The target is a DUF302 domain-containing protein from Mycobacteriaceae, and the sequence used may be one domain of it.

Target sequence: MTEAVTTTTSHVATRLDIATSVPFETFCDALESAAPRFQRGPIDDIAARGGSWDEVLAAVARNAPHGLMIFSSLEAAPLMATAGIATRATGYLIGNHTIAERMFRHDPLALLYAPLRMLVHADDDGNAVLSLDQPSTLFGSLEDPRITAVGRELDGKVRGLLHAMGIEAHFPTDGD
Starting binder, a nanobody (VHH): EVQLVESGGGLVQAGGSLRLSCVASGIIVSKSLIAWYRQPPGNERDWVATIIYDWTNYADSVKGRFTVSRDNAKNTLYLQMNSLEPEDTATYYCWDLKYNIWGQGTLVTVSS

A model of the two together, with the target as the first chain:
């Protein structure tokens, strides 16, 4: 039997719960339009032939006009309906390899918090509530100013996407 | 190729009305998130209104005065602007969320 060594780190994360007043399905469609699904094929082709990072940047730019892509989504309702649960919710993993690179080069633990995990669920009125842990607080837990700076950029990207959808959302600052 | 072309701008007196058009090609307006923005002279672009299918939202400064609508047969989005004020003077743009594409803009000048 091999003994594992466990080191623990505790940190505070700020969870944002944003009541959008947009109907659930409308908000999910808008989000999925703004953040298209990740197209793995072009990236794999570049890697297989030993291509450059500039080629990766160009492929990502074509895939993600707003700089964010959906890597995975899980709709809760189809499975939960078999248990008699009508709650509508969709979980998303949303990110961008070229943004993640700027953190991963300093600390591989950045991939614990990238891509961003977002949840959209319908409230009692059928309107979308967007929930996520604030990126700057998650990436700030790694105690590298270069990584924290990217976390703050991601706060801005999420807020900017919501603003483009006509939604004003407050993101707390860390006392800058 | 996705293109958005605004039209209908011009000079109007305060209290007047104007309707702007945004003609789209390469996308289907009824299946898109499209927004109106405006850029006052010497300033940054400000959000004005958004339409997603049947859902609409407006900036506080234009609520009750501006209305977004569309004509699906013409693939065209409209901005009806009523009770215009000199502060509404700006170049008005339509914008498509999915492709992050802007129109060329149409100038609205509201004289006092």
């Amino acid at each position: 039997m091999t003994e594992a060594v466990t080191t623990t780190t505790s940190h505070v994360a700020t969870r944002l719960d944003i009541a959008t007043s947009v109907p659930f399905e409308t908000f999910c469609d808008a989000l999925e339009s703004a953040a298209p699904r990740f197209q793995r094929g072009p990236i794999d082709d570049i890697a297989a032939r030993g291509g450059s990072w500039d080629e990766v940047l160009a492929a990502v730019a074509r895939n993600a006009p707003h700089g964010l892509m959906i890597f995975s989504s899980l709709e809760a309702a189809p499975l939960m309906a078999t248990a008699g649960i009508a709650t509508r919710a969709t979980g998303y993993l949303i990110g961008n390899h070229t943004i993640a690179e700027r953190m991963f080069r300093h600390d591989p633990l950045a991939l614990l918090y990238a891509p961003l995990r977002m949840l959209v669920h319908a409230d009692d009125d059928g309107n979308a509530v967007l929930s996520l842990d604030q990126p700057s607080t998650l990436f700030g837990s790694l105690e590298d100013p270069r990584i924290t700076a990217v976390g703050r950029e991601l706060d801005g990207k999420v807020r900017g996407l919501l603003h483009a959808m006509g939604i004003e959302a407050h993101f707390p600052t860390d006392g800058d | 190729e996705v293109q958005l072309v605004e039209s209908g701008g011009g000079l109007v007196q305060a209290g007047g009305s104007l309707r702007l058009s945004c003609v789209a090609s390469g996308i289907i307006v009824s299946k898109s998130l499209i927004a109106w923005y405006r850029q006052p002279p010497g300033n940054e672009r400000d959000w004005v209104a958004t339409i997603i299918y049947d859902w609409t939202n407006y900036a506080d400064s234009v609520k009750g005065r501006f209305t977004v609508s569309r004509d699906n047969a013409k693939n065209t989005l409209y901005l009806q602007m009523n009770s215009l004020e000199p502060e509404d003077t700006a170049t008005y743009y339509c914008w498509d969320l999915k492709y992050n594409i802007w129109g060329q803009g149409t100038l609205v000048t509201v004289s006092s």

All of the binding outcomes and structures on this page were computed from predicted interfaces; none has been measured.

Trial 1 tested the mutation L97F in the CDR3 loop of the binder (residues are counted sequentially along the chain, not by an antibody scheme). In the L97F variant, predicted recognition of the target was poorer than in the parent, here the starting nanobody. Neither sequence gave a trustworthy modelled complex, so there were no contacts to compare. Phenylalanine keeps the hydrophobic character of leucine but is bulkier and flat, and that extra size may have been unwelcome in the loop. L97 was kept.

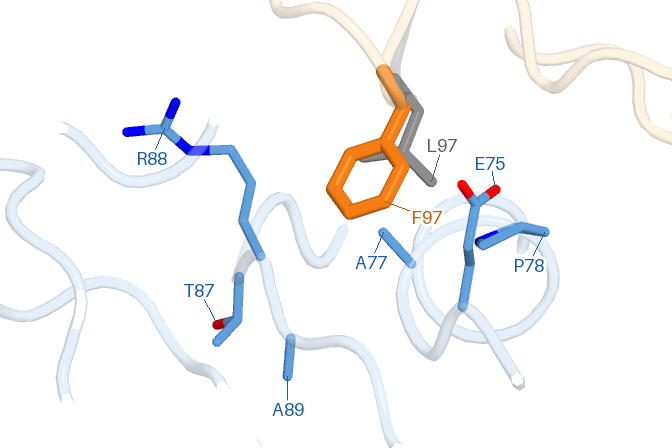
Close-up of L97F, the old binder laid onto the new pose, with the old side chain gray, the new one orange and target residues E75, A77, P78, T87, R88 and A89 blue. Each close-up shows one of several predicted models, with close polar atoms joined by dashes; the text follows the consensus of the predictions, so the two can differ.

Trial 2 tested K98L, one position further along CDR3. It was through K98L that the binder was modified, and its predicted affinity for the target fell. Again no reliable pose existed before or after, so the loss could not be traced to a contact. The mutation exchanged a long, positively charged side chain for a shorter, greasy one, and the missing charge is a possible reason. K98 stayed in the parent.

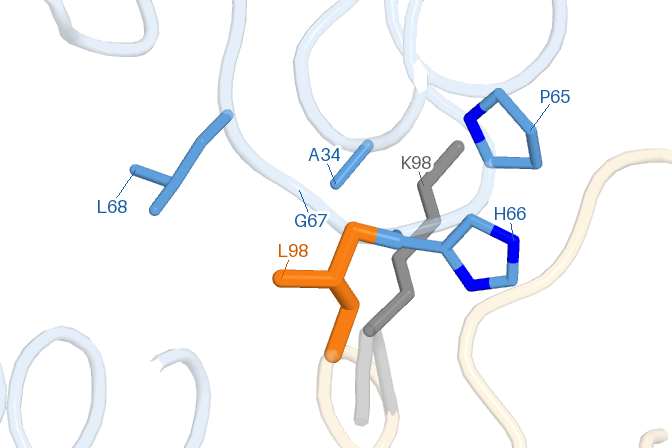
Close-up of K98L, the old binder laid onto the new pose, with target residues A34, P65, H66, G67 and L68.

Trial 3 moved to CDR2 with I52T. According to the prediction, the I52T variant bound the target worse than the parent. Position 52 had no dependable contacts with either residue. Threonine is branched like isoleucine, but smaller and more polar, so the likeliest cost was lost hydrophobic surface. The parent kept I52.

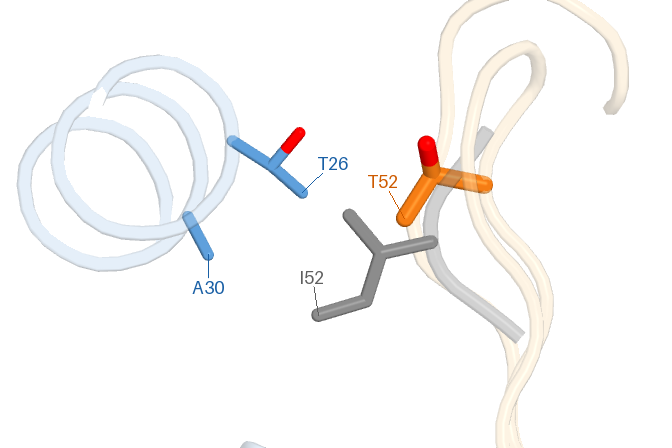
Close-up of I52T, with target residues T26 and A30.

Trial 4 tested L33F in CDR1. Introducing L33F was predicted to leave binding to the target essentially intact. Without a trustworthy pose for either version, the contacts could not say why. Both side chains are hydrophobic, which may be why the exchange was tolerated. L33 was retained, since the mutation brought no gain.

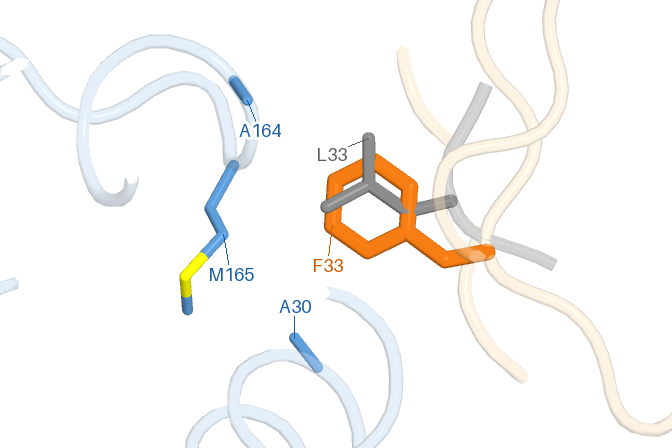
Close-up of L33F, with target residues A30, A164 and M165.

Trial 5 returned to CDR2 with I52F. In the I52F variant, predicted recognition of the target was far better than in the parent. This was also the first version with a usable modelled interface: F52 lay against T26, D29 and A30 of the target, on one of its helices. The phenyl ring offers a broad nonpolar surface, which suits A30 and the methyl group of T26. Isoleucine is hydrophobic too, so the added size may have mattered here, though this is only an inference. I52F was carried forward, and F52 became part of the parent.

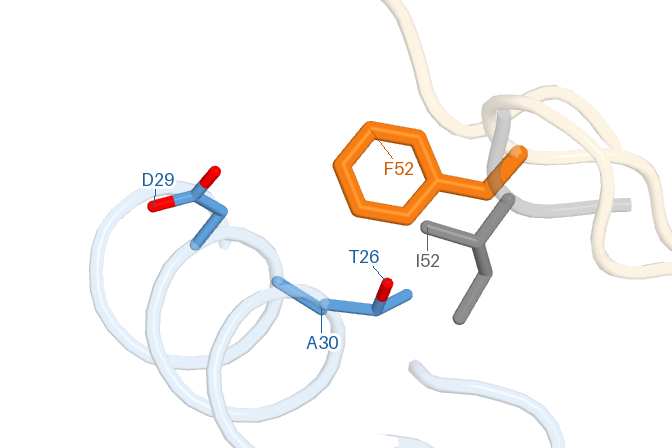
Close-up of I52F, with target residues T26, D29 and A30.

Trial 6 tested L33Y in CDR1. It was through L33Y that the binder was modified, and its predicted affinity for the target held steady. In the parent, L33 sat against M165 of the target. Y33 kept that contact, added A30, and its side chain formed a hydrogen bond with the backbone of M165. Elsewhere, however, the binder's Y53 lost its hydrogen bond and its packing with D29, while W55 gave up G166 and picked up P23 and T26. The new polar contact may simply have been offset by the one lost. L33 remained.

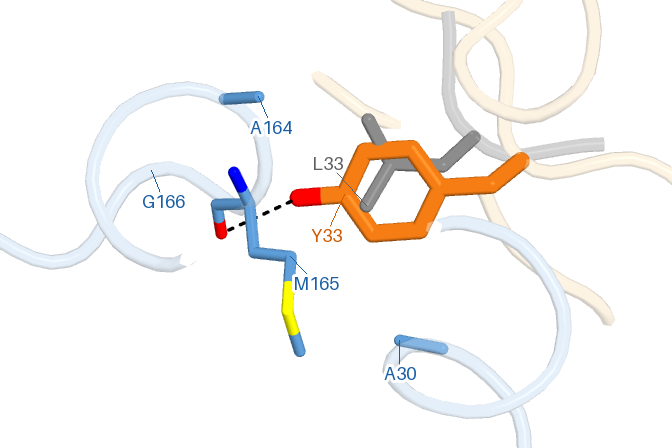
Close-up of L33Y, with target residues A30, A164, M165 and G166.

Trial 7 tested L97V in CDR3. According to the prediction, the L97V variant bound the target better than the parent. The direct contacts of residue 97 did not change: leucine and valine both touched A34, H66 and A164, and in both cases the residue's own backbone hydrogen-bonded to H66. The differences lay around it. L33 now reached A30, W47 met G166 and K98 met S33, although Y53 lost its contacts with D29. Valine is smaller than leucine, which may have let the neighboring residues settle closer, but the contacts do not prove it. L97V was carried forward, so the parent now had F52 and V97.

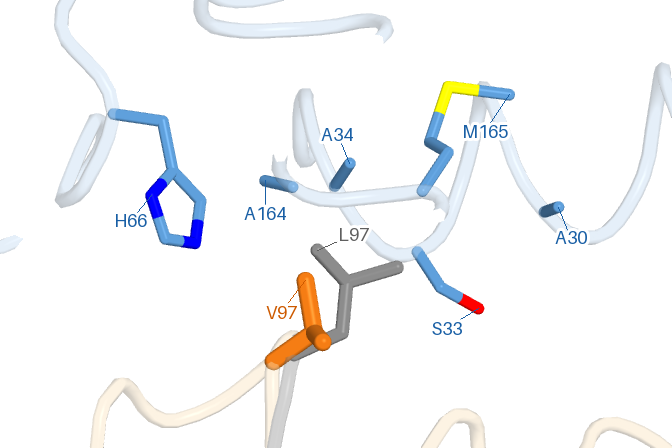
Close-up of L97V, with target residues A30, S33, A34, H66, A164 and M165.

Trial 8 tested F52Q in CDR2. Introducing F52Q was predicted to lower binding to the target by a large margin. F52 had rested on T26, D29 and A30. Q52 still touched D29, and its side chain made hydrogen bonds to S33 and to the backbone of A30, but the contact of W47 with G166 disappeared. Two new hydrogen bonds therefore did not make up for the loss of the ring. A likely reason is that glutamine has to give up water to make such bonds and supplies little hydrophobic surface in return. F52 was kept.

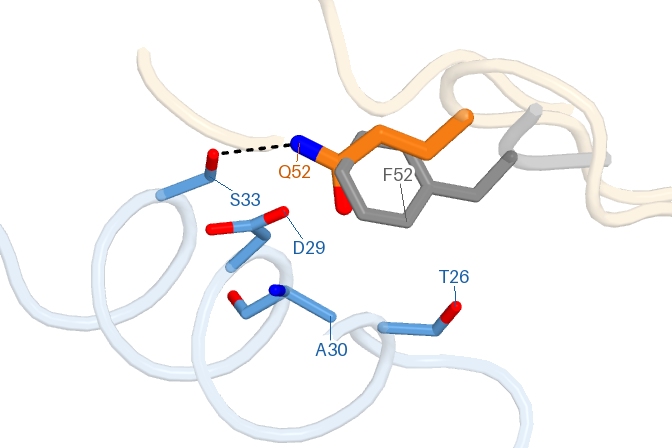
Close-up of F52Q, with target residues T26, D29, A30 and S33.

Trial 9 tested F52A at the same position. In the F52A variant, predicted recognition of the target was far poorer than in the parent. Alanine is nonpolar but very short: it lost D29 and A30 and kept only a marginal touch on T26. Y53 regained some packing on D29, which was not enough to compensate. The probable cause was the empty space left by the ring. F52 stayed.

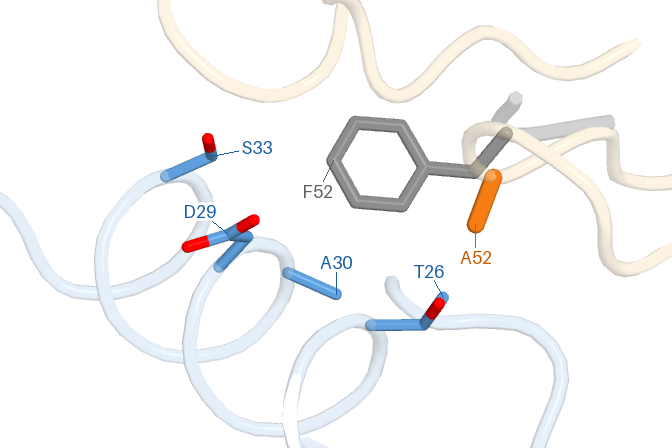
Close-up of F52A, with target residues T26, D29, A30 and S33.

Trial 10 tested L33E in CDR1. It was through L33E that the binder was modified, and its predicted affinity for the target fell sharply. L33 had been lying against A30 and M165; with E33, no reliable pose was left. Glutamate carries a negative charge, and placing it against two nonpolar side chains would probably cost it water without offering a partner. L33 was kept.

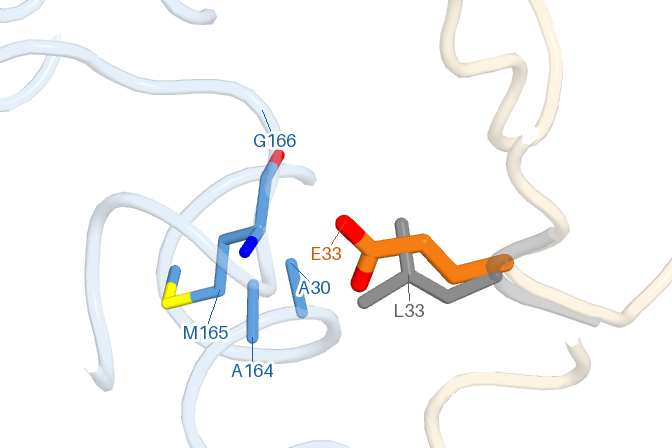
Close-up of L33E, the variant laid onto the earlier design's pose, with target residues A30, A164, M165 and G166.

Trial 11 tested Y99F in CDR3. According to the prediction, the Y99F variant bound the target no differently from the parent. Neither Y99 nor F99 held any consistent contact with the target. The mutation removes only a hydroxyl group, and at a position away from the interface that probably matters little. Y99 was retained.

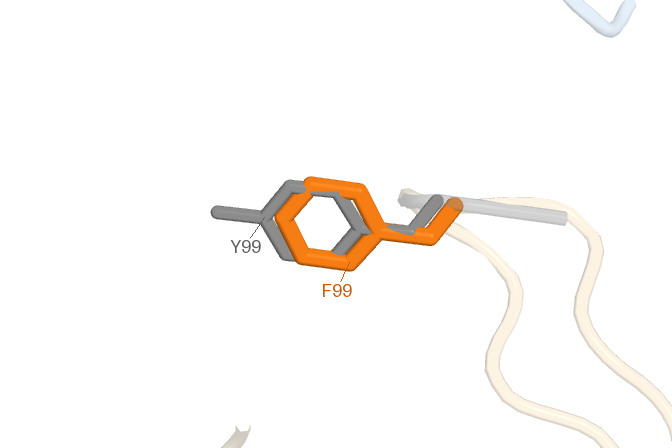
Close-up of Y99F, where no target residue is close enough to be drawn.

Trial 12 tested I28T in CDR1. Introducing I28T was predicted to leave binding to the target intact. This position, too, had no lasting contact with the target before or after, so a more polar side chain there had nothing to disturb directly. I28 was retained.

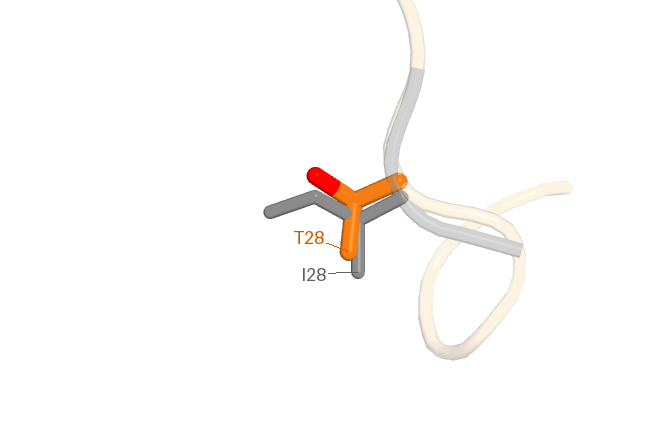
Close-up of I28T, where no target residue is close enough to be drawn.

Trial 13 tested K98I in CDR3. In the K98I variant, predicted recognition of the target was far poorer than in the parent. K98 had been packing against S33, and with I98 the modelled complex was no longer dependable. Isoleucine is shorter, branched and uncharged, so it cannot reproduce lysine's long, charged chain. One contact with a serine hardly accounts for so large a drop, and the rest remains unexplained. K98 stayed.

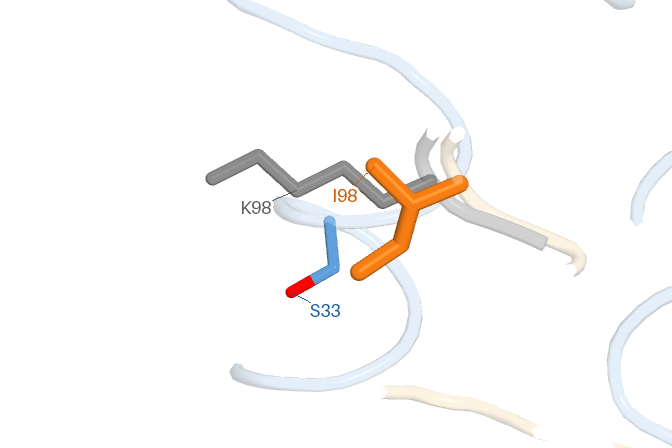
Close-up of K98I, with target residue S33.

Trial 14 tested F52W in CDR2. It was through F52W that the binder was modified, and its predicted affinity for the target fell by a wide margin. The contacts of F52 with T26, D29 and A30 were replaced by no trustworthy pose at all. Tryptophan is aromatic and largely hydrophobic, like phenylalanine, so its greater bulk is the likeliest problem. F52 was kept.

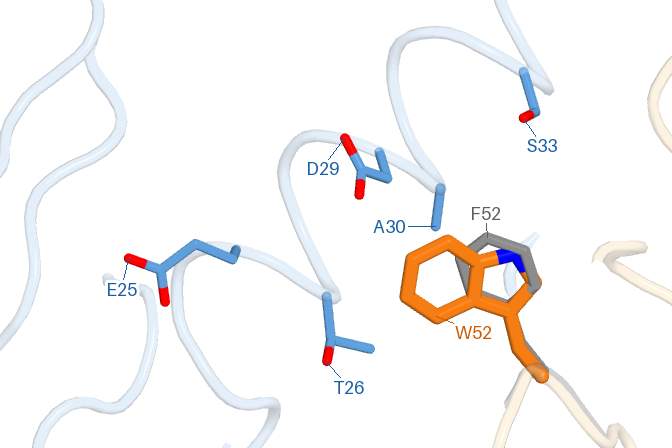
Close-up of F52W, with target residues E25, T26, D29, A30 and S33.

Trial 15 tested W55M, also in CDR2. According to the prediction, the W55M variant bound the target far worse than the parent. W55 had spanned V22, T26 and G166, and with M55 no reliable interface remained. Methionine is hydrophobic but slim and flexible, and it probably could not cover the area that the broad indole ring had covered. W55 was kept.

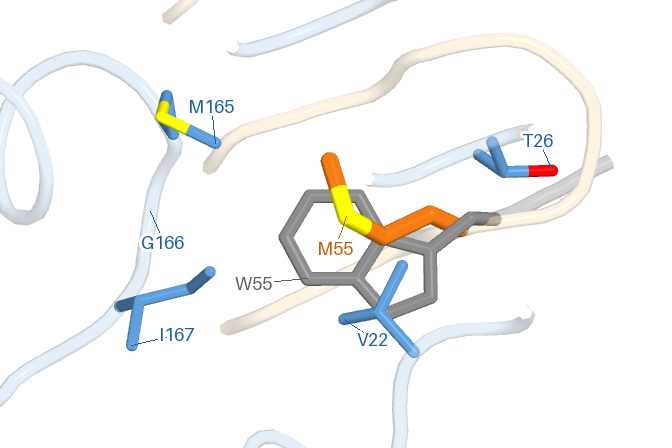
Close-up of W55M, with target residues V22, T26, M165, G166 and I167.

Trial 16 tested F52I in CDR2. Introducing F52I was predicted to raise binding to the target. I52 kept D29 and A30 but let go of T26, which Y53 took over while also forming a hydrogen bond with D29. L33 gained S33. The smaller side chain may have made room for Y53, while still being hydrophobic enough for A30. F52I was carried forward.

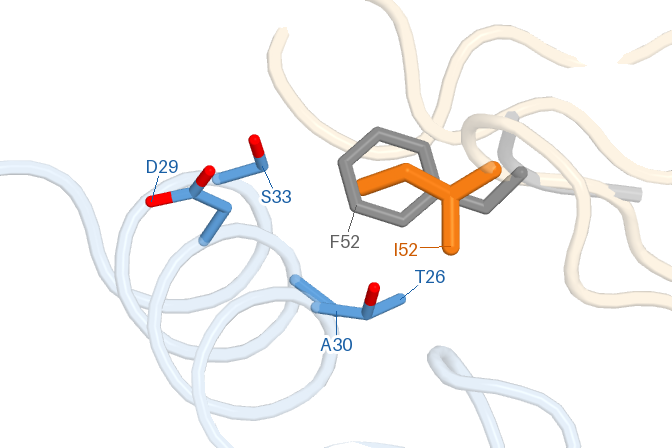
Close-up of F52I, with target residues T26, D29, A30 and S33.

The overall best design was therefore the one with I52 and V97, predicted to bind far better than the starting nanobody and with a confident modelled interface. Because I52 was also the original residue, the two sequences differ only by L97V.

Final binder: EVQLVESGGGLVQAGGSLRLSCVASGIIVSKSLIAWYRQPPGNERDWVATIIYDWTNYADSVKGRFTVSRDNAKNTLYLQMNSLEPEDTATYYCWDVKYNIWGQGTLVTVSS

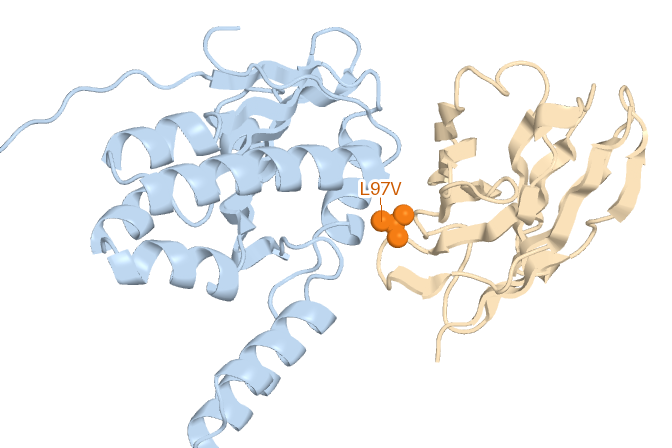
The whole final complex, with the target pale blue, the binder pale orange and the side chains that differ from the start shown as orange spheres.

The predictions favor a binder that lays a mostly hydrophobic surface over the helix around T26 to A34, the A164–M165 stretch and the neighboring loops. Position 52 wants a mid-sized hydrophobic side chain against D29 and A30: alanine was too small, tryptophan probably too large, and threonine and glutamine too polar. The best choice there seems to depend on position 97, since phenylalanine beat isoleucine beside L97 but isoleucine won beside V97. Position 97 favors compact valine near A34, H66 and A164, and phenylalanine did poorly there, though only in the starting background.

Position 33 accepts leucine, phenylalanine or tyrosine near A30 and M165, but a negative charge should be avoided. W55 should stay a broad aromatic, as methionine failed, and K98 should stay lysine, as both leucine and isoleucine lowered the prediction. Y53, with its hydrogen bond to D29, N57, bonded to the backbone of G166, and W47, T50, W95 and N100 also touch the target in the final model, but none of them was varied, so their importance is untested. Positions 28 and 99 lie outside the contacts, and the single mutation tried at each changed little.